Antibody substitutions against a dihydroorotate dehydrogenase domain

The target is the FAD-binding FR-type domain of the electron transfer subunit of Shouchella clausii dihydroorotate dehydrogenase B (NAD(+)).

Target sequence: KKQGRLTIVKQTEVARDSYELVLEGELVKHMSQPGQFLHVRVDESEDLLLRRPISIANIDPEKEQVTMIYRAGGAGTKRLAAQRVGTEVDVLGPLGQGFPL

Starting antibody Fv, numbered sequentially along each chain: VH: DVQLQESGPSLVKPSQTLSLTCSVTGDSITNYRSSWIRKFPGNRLEYMGYVNAAGVTYYNPSLKSRISITRDTSKNQYYLDLNSVTTEDTATYYCANKNLAYWGQGTLVTVSA VL: DIVLTQSPATLSVTPGNSVSLSCRASQSVEKYLHWYQQKSHESPRLLIKFANELESGIPSRFSGSGSGTDFTLSINSVETEDFGMYFCQQRESRLRTFGGGTKLEIK

Co-folded model of the target and the binder:
Amino acid sequence: KKQGRLTIVKQTEVARDSYELVLEGELVKHMSQPGQFLHVRVDESEDLLLRRPISIANIDPEKEQVTMIYRAGGAGTKRLAAQRVGTEVDVLGPLGQGFPL
Amino acid sequence: DVQLQESGPSLVKPSQTLSLTCSVTGDSITNYRSSWIRKFPGNRLEYMGYVNAAGVTYYNPSLKSRISITRDTSKNQYYLDLNSVTTEDTATYYCANKNLAYWGQGTLVTVSA
Amino acid sequence: DIVLTQSPATLSVTPGNSVSLSCRASQSVEKYLHWYQQKSHESPRLLIKFANELESGIPSRFSGSGSGTDFTLSINSVETEDFGMYFCQQRESRLRTFGGGTKLEIK
Repeated sequence: KKQGRLTIVKQTEVARDSYELVLEGELVKHMSQPGQFLHVRVDESEDLLLRRPISIANIDPEKEQVTMIYRAGGAGTKRLAAQRVGTEVDVLGPLGQGFPL
Repeated sequence: DVQLQESGPSLVKPSQTLSLTCSVTGDSITNYRSSWIRKFPGNRLEYMGYVNAAGVTYYNPSLKSRISITRDTSKNQYYLDLNSVTTEDTATYYCANKNLAYWGQGTLVTVSA
Repeated sequence: DIVLTQSPATLSVTPGNSVSLSCRASQSVEKYLHWYQQKSHESPRLLIKFANELESGIPSRFSGSGSGTDFTLSINSVETEDFGMYFCQQRESRLRTFGGGTKLEIK
């Protein structure tokens, strides 16, 4: 639906190759349900870009923060997992309807 | 519960730097966006800027050349510096977080020769 | 900057009566309009978030409505503790802006 840049405010390996990622920014106010997806891109390189569809695990509209849990199985997600707090990522979303109502 | 408390001088001379501290208890400043707002005589409120959970700042463009917001996560404090003040900077200054859901009690700063 | 215009500037009311306060935005802020109360010598208190969501701990006599550019704060059966200033605030943009306020005073 929308595109914008969000800031990584937390990224923690919570299990082998699985990461908890928390993003903050104005785009979060348009997100409404866990299970919707975001396409996330670490940089502008088209050779590596490929925005990855990652599901939303939690939304905190008061903090304007969104939490995502993902596995770093491919090149894009491994690059995402290597990013430090304070890095901005390019985000397209939210997409999808979320978990079945 | 989160509590915020402003501290600093109540009187600042023109051309000096106004420096304030916000002390936060009840939660870490690394979890929220931390803001400064001021209220002028006559009840006009102005959003001054923030430092977010990752330490990245945003400033009101009208203040951008004069404002600095910093923090010390080990003390759970964040700070306002406003340079080159004039009498027009006389206001009650508030710190606030969680998208302005929680506010400190405010501190009046008077800029006068 | 998104300008918020509140009206009236002052509203005199007898306790027990109901009132409505207006906030109009210079451009659409969708639902990202919030209402605050500020009594003398106190800090602002969040009443209504996202145009119509009552903040926890706020009495149900307060309600909000509107979207886009026109918003209303309603107080049903005003109590003596409700007198003070009321501000609207938008966060559709990164630069948050506030209305000029409505003073609610005893008639």

All structures and binding outcomes here come from prediction, not measurement.

The first design is heavy Asn31Tyr + Ala54Leu. Asn31 forms a backbone hydrogen bond with target Gln65, and Ala54 rests against target Val9. The pair is predicted to impair binding, so the starting antibody remains the running best. No reliable complex emerges; either larger side chain might crowd the interface.

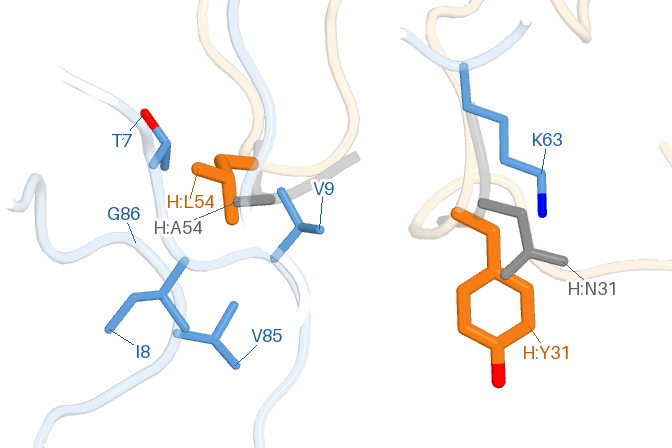
Heavy Asn31Tyr + Ala54Leu (old side chains gray, new orange) near target Val9 and Lys63 (blue). Each close-up shows one of several predicted models, with close polar atoms joined by dashes; the text goes by what most predictions agree on, which may be fewer bonds.

Light Glu30Trp replaces a residue that grazes target Lys2 and His30. Predicted binding is essentially unchanged, and the substitution is not kept. Light Arg91 gains a salt bridge to target Glu64, but the tryptophan finds no lasting partner, suggesting a peripheral position.

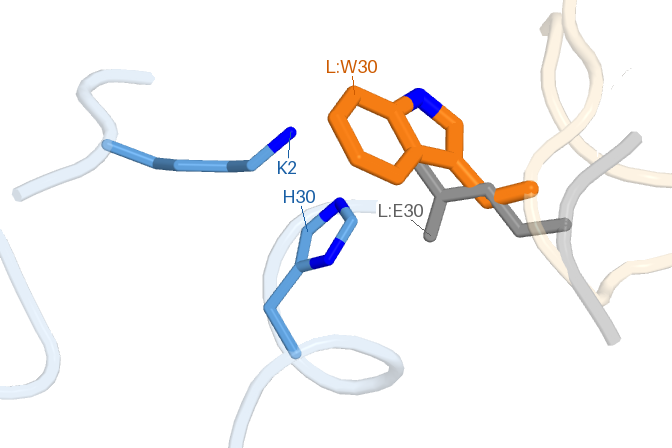
Light Glu30Trp with target Lys2 and His30.

Heavy Arg33Asn + light Arg91Lys changes two arginines. The heavy one forms salt bridges with target Glu24, Glu26 and Glu64; the light one hydrogen-bonds through its backbone to target Lys29. The predicted effect is negative. The pose is uncertain, but losing a positive charge beside clustered carboxylates is a plausible cause.

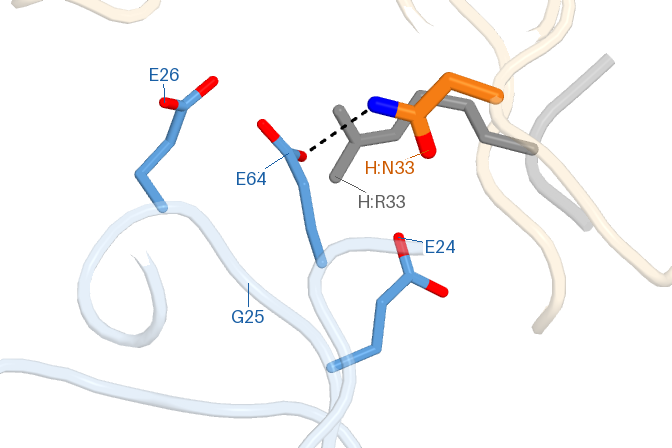
Heavy Arg33Asn with target Glu24, Glu26 and Glu64.

Heavy Ala53Trp + Ala54Ile enlarges two alanines that lie against target Val9. This is predicted to impair binding. No dependable pose results. Although valine suits hydrophobic partners, there may be too little room for these.

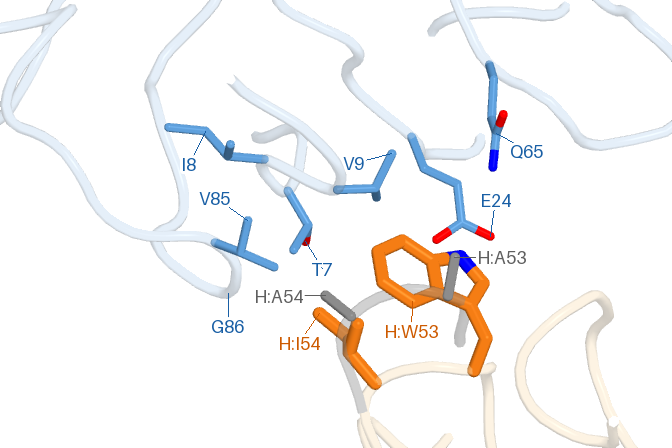
Heavy Ala53Trp + Ala54Ile around target Thr7, Val9 and Glu24.

In heavy Asn99Gly + light Ser93Gly, the original asparagine hydrogen-bonds to the backbone of target Glu62 and touches Glu64, while the serine skims target Glu26 and Lys29. The predicted effect is negative, with no clear placement. The glycines may cost contacts or make the loops too flexible.

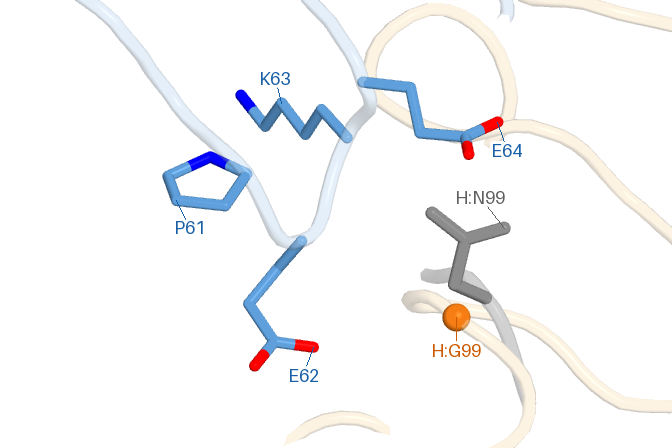
Heavy Asn99Gly beside target Pro61 through Glu64.

Light Glu30Gln + Arg96Tyr alters the glutamate near target Lys2 and His30 and an arginine salt-bridged to target Glu26 and Glu64. The combination is predicted to impair binding. Its contacts are unresolved, though the lost salt bridges are the likelier cause.

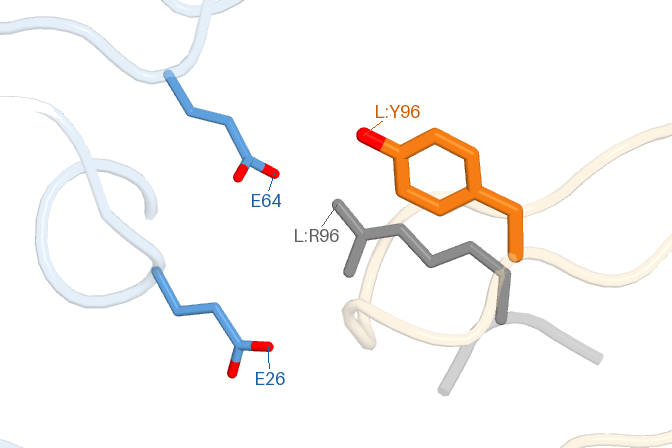
Light Arg96Tyr with target Glu26 and Glu64.

Heavy Ala54Gly removes the methyl group resting on target Val9. It is predicted to improve binding greatly and becomes the running best. Gly54 only brushes target residues 7 to 9, Val85 and Gly86, but heavy Asn52 switches its hydrogen bond from target Glu24 to Thr7, and both it and heavy Val56 now press against that threonine. Glycine's small size or backbone freedom probably lets the loop settle against this strand.

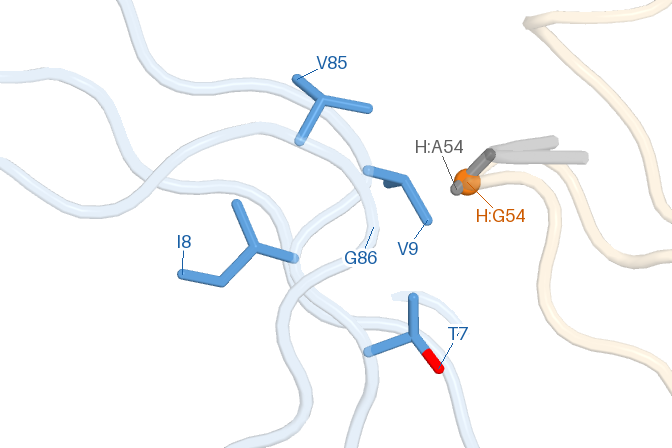
Heavy Ala54Gly with target Thr7, Ile8, Val9, Val85 and Gly86.

Heavy Gly54Trp + light Tyr32Glu replaces that glycine and a tyrosine that lies against target Lys29 and hydrogen-bonds to its backbone. The predicted effect is strongly negative. Without a trustworthy pose, crowding by tryptophan and loss of the tyrosine ring both remain possible explanations.

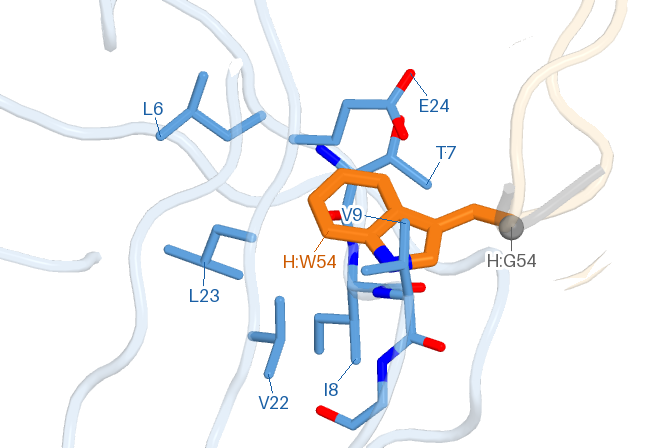
Heavy Gly54Trp, overlaid on the earlier pose, near target Leu6 through Lys10 and Val22 through Glu24.

Heavy Val56His + light Arg91Trp changes a valine touching target Thr7 and Glu88 and the arginine bonded to target Lys29. The predicted effect is neutral, and neither is retained. Histidine keeps the valine's partners, while tryptophan preserves the backbone bond and adds packing against target Lys29 and Glu64. Extra contact does not guarantee a gain.

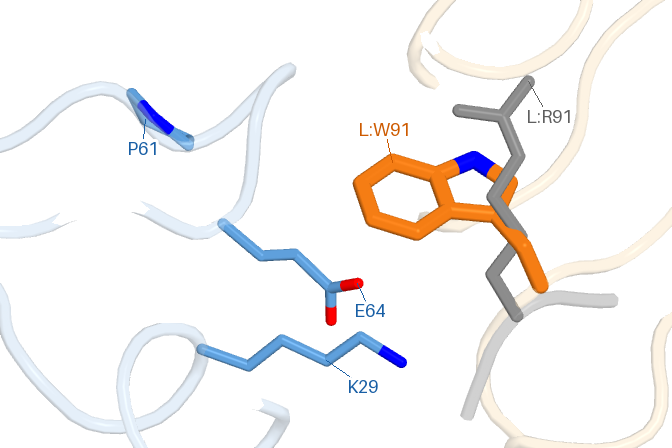
Light Arg91Trp with target Lys29, Pro61 and Glu64.

Next comes heavy Ala53Met + light Phe50Tyr. The alanine touches target Val9 and makes a backbone hydrogen bond to Glu24; the phenylalanine covers target Pro61 and Glu62. This design is predicted to impair binding severely. Its placement is unclear, and either the longer methionine or the added hydroxyl could disturb a close fit.

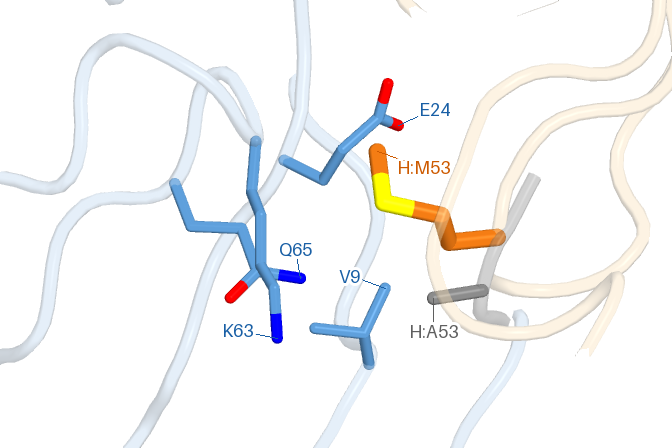
Heavy Ala53Met with target Val9, Glu24, Lys63 and Gln65.

Heavy Asn31Thr + Arg33His replaces an asparagine now only grazing target Lys63 and Gln65, and the arginine bridging target Glu24, Glu26 and Glu64. A strongly negative effect is predicted, with no settled pose. Histidine, shorter and mostly uncharged, probably cannot serve this acidic patch as arginine does.

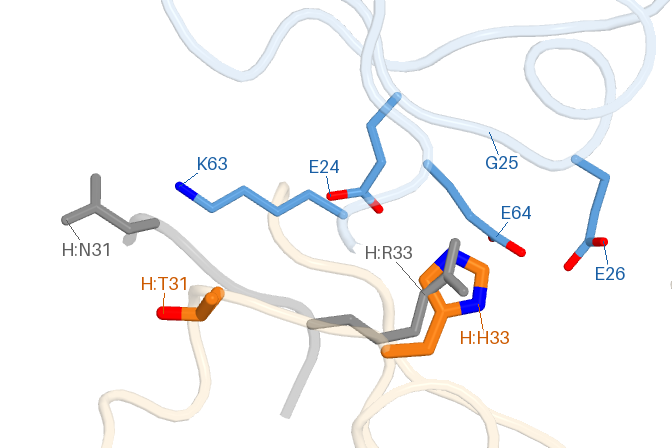
Heavy Asn31Thr + Arg33His with target Glu24, Glu26, Lys63 and Glu64.

Heavy Tyr32Pro removes an aromatic ring lying against target Lys63. It is predicted to impair binding sharply. Proline merely skims target Glu24, heavy Asn52 loses its packing against target Thr7, and heavy Ala53 loses its bond to target Glu24. These wider losses suggest that proline distorts the backbone and shifts the neighboring loop.

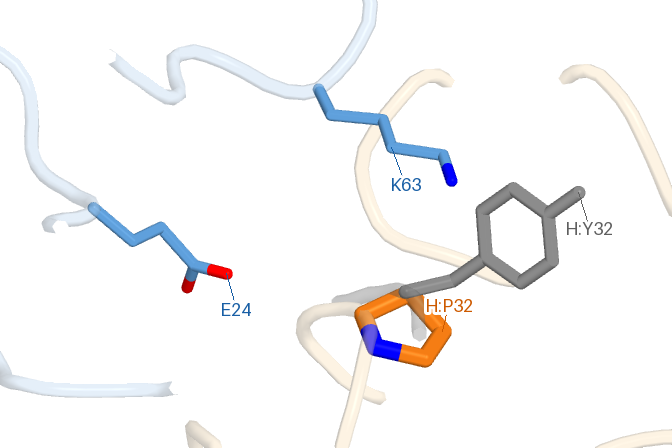
Heavy Tyr32Pro with target Glu24 and Lys63.

Light Arg91Gly + Arg94Lys changes residues contacting target Lys29 and Glu26, respectively. The predicted effect is positive, and both join heavy Gly54 in the running best. Glycine keeps the backbone bond, lysine keeps the packing, and heavy Lys98 gains packing against target Glu62. Reduced bulk may ease the fit, but neither substitution can be credited alone.

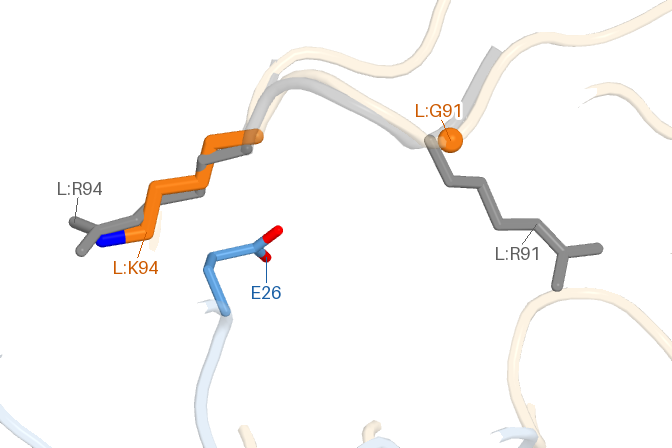
Light Arg91Gly + Arg94Lys with target Glu26.

Heavy Val56Leu + light Arg96Lys alters the valine against target Thr7 and Glu88 and the arginine bridging target Glu26 and Glu64 near Lys29. The predicted effect is strongly negative, and the contacts cannot be assigned. Lysine may lack the hydrogen-bonding geometry these glutamates need, or leucine may fit poorly.

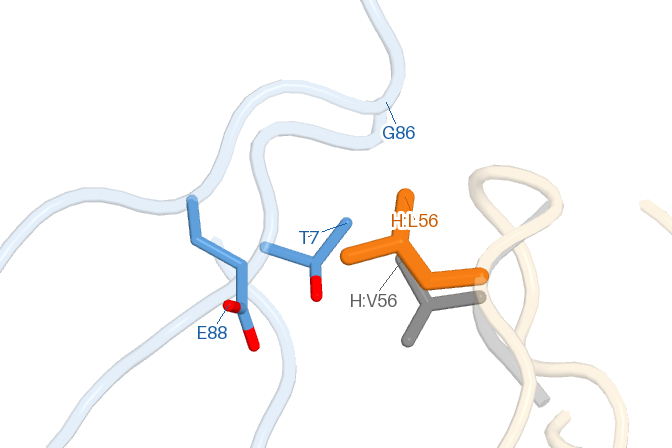
Heavy Val56Leu with target Thr7, Gly86 and Glu88.

Heavy Lys98Tyr + light Phe50Gly replaces a lysine salt-bridged to target Glu62 and the ring covering target Pro61 and Glu62. Together they are predicted to impair binding. Tyrosine touches target Glu62 and Lys63 without a salt bridge, glycine makes no stable contact, and light Lys49 loses its packing against target Glu62. New polar contacts with target Lys2, His30 and Glu64 apparently cannot compensate.

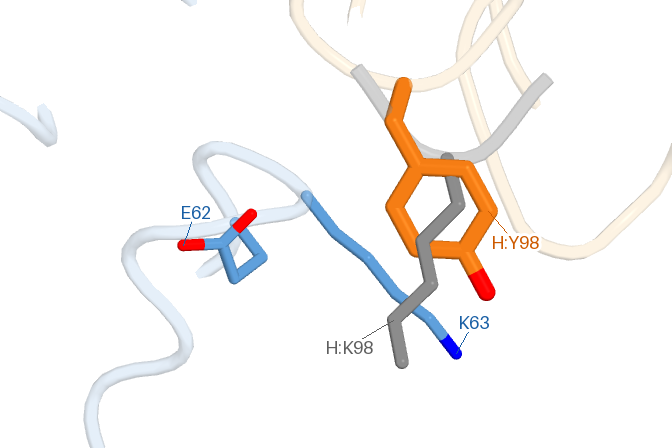
Heavy Lys98Tyr with target Glu62 and Lys63.

Heavy Tyr32Lys + Gly54Asn changes the ring against target Lys63 and the glycine near target Val9. The pair is predicted to impair binding greatly and yields no reliable pose. The new lysine may repel target Lys63, while asparagine may undo the fit that glycine allows.

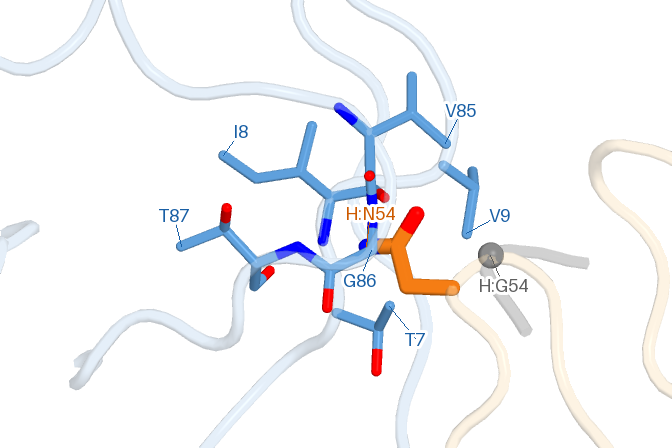
Heavy Gly54Asn, overlaid on the earlier pose, near target Thr7 through Val9 and Val85 through Thr87.

Heavy Tyr32Leu + light Tyr32Phe replaces the tyrosines against target Lys63 and Lys29, respectively. This design is predicted to improve binding and becomes the running best. Both residues keep their lysine contacts, although phenylalanine gives up the hydrogen bond. Nonpolar packing along the lysines' hydrocarbon stems appears sufficient, but the contacts do not explain the gain.

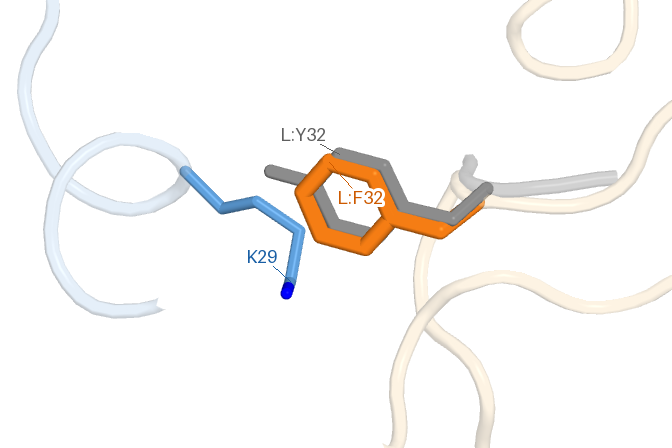
Light Tyr32Phe with target Lys29.

Light Arg96Ser removes the arginine that bridges target Glu26 and Glu64 while sitting near the like charge of target Lys29. The predicted effect is negative, so arginine stays. Serine has no persistent partner, and heavy Arg33 loses its bridge to target Glu24. These losses seem to outweigh any relief of repulsion and a new backbone bond from light Lys94 to target Glu26.

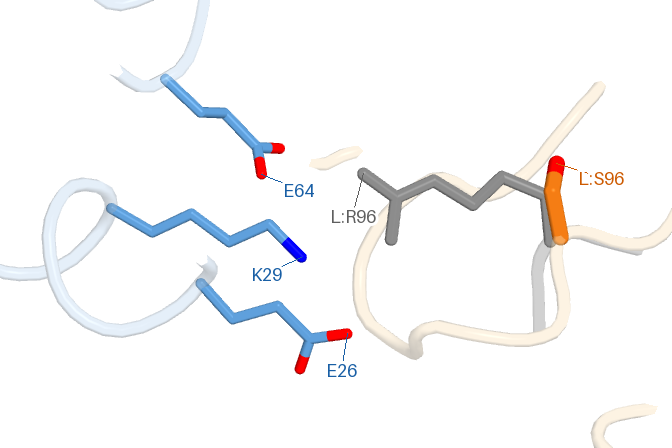
Light Arg96Ser with target Glu26, Lys29 and Glu64.

The best design overall carries heavy Tyr32Leu + Ala54Gly and light Tyr32Phe + Arg91Gly + Arg94Lys. Together these are predicted to improve binding greatly over the start, with a confidently modelled interface.

Final sequence: VH: DVQLQESGPSLVKPSQTLSLTCSVTGDSITNLRSSWIRKFPGNRLEYMGYVNAGGVTYYNPSLKSRISITRDTSKNQYYLDLNSVTTEDTATYYCANKNLAYWGQGTLVTVSA VL: DIVLTQSPATLSVTPGNSVSLSCRASQSVEKFLHWYQQKSHESPRLLIKFANELESGIPSRFSGSGSGTDFTLSINSVETEDFGMYFCQQGESKLRTFGGGTKLEIK

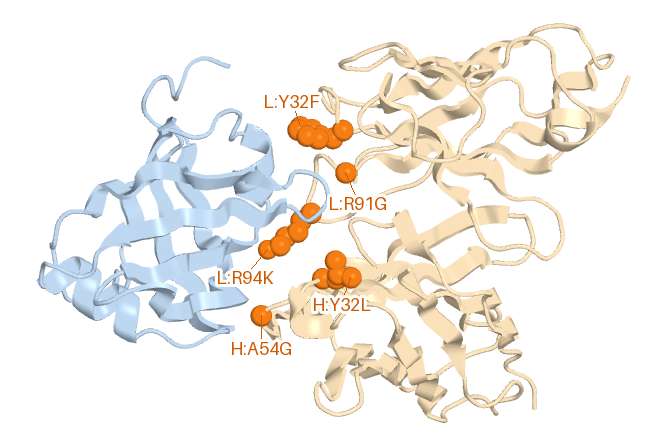
The final complex, with the target pale blue, the antibody pale orange and substituted side chains as orange spheres.

The predictions favor positive charge facing this target's glutamates: arginines at heavy 33 and light 96 for target Glu24, Glu26 and Glu64, and lysines at heavy 98 and light 49 for target Glu62, with light Phe50 alongside. They favor small residues near target Val9, namely heavy Ala53 and especially Gly54, with heavy Asn52 and Val56 against target Thr7. Leucine at heavy 32 and phenylalanine at light 32, tested together, suit target Lys63 and Lys29. Light 91 holds target Lys29 through its backbone and can be glycine, paired with lysine at light 94. The predictions disfavor proline at heavy 32 and loss of light Arg96. On the less direct evidence of paired substitutions, they also disfavor bulk at heavy 53 or 54, replacing heavy Arg33, and stripping the contacts around target Glu62.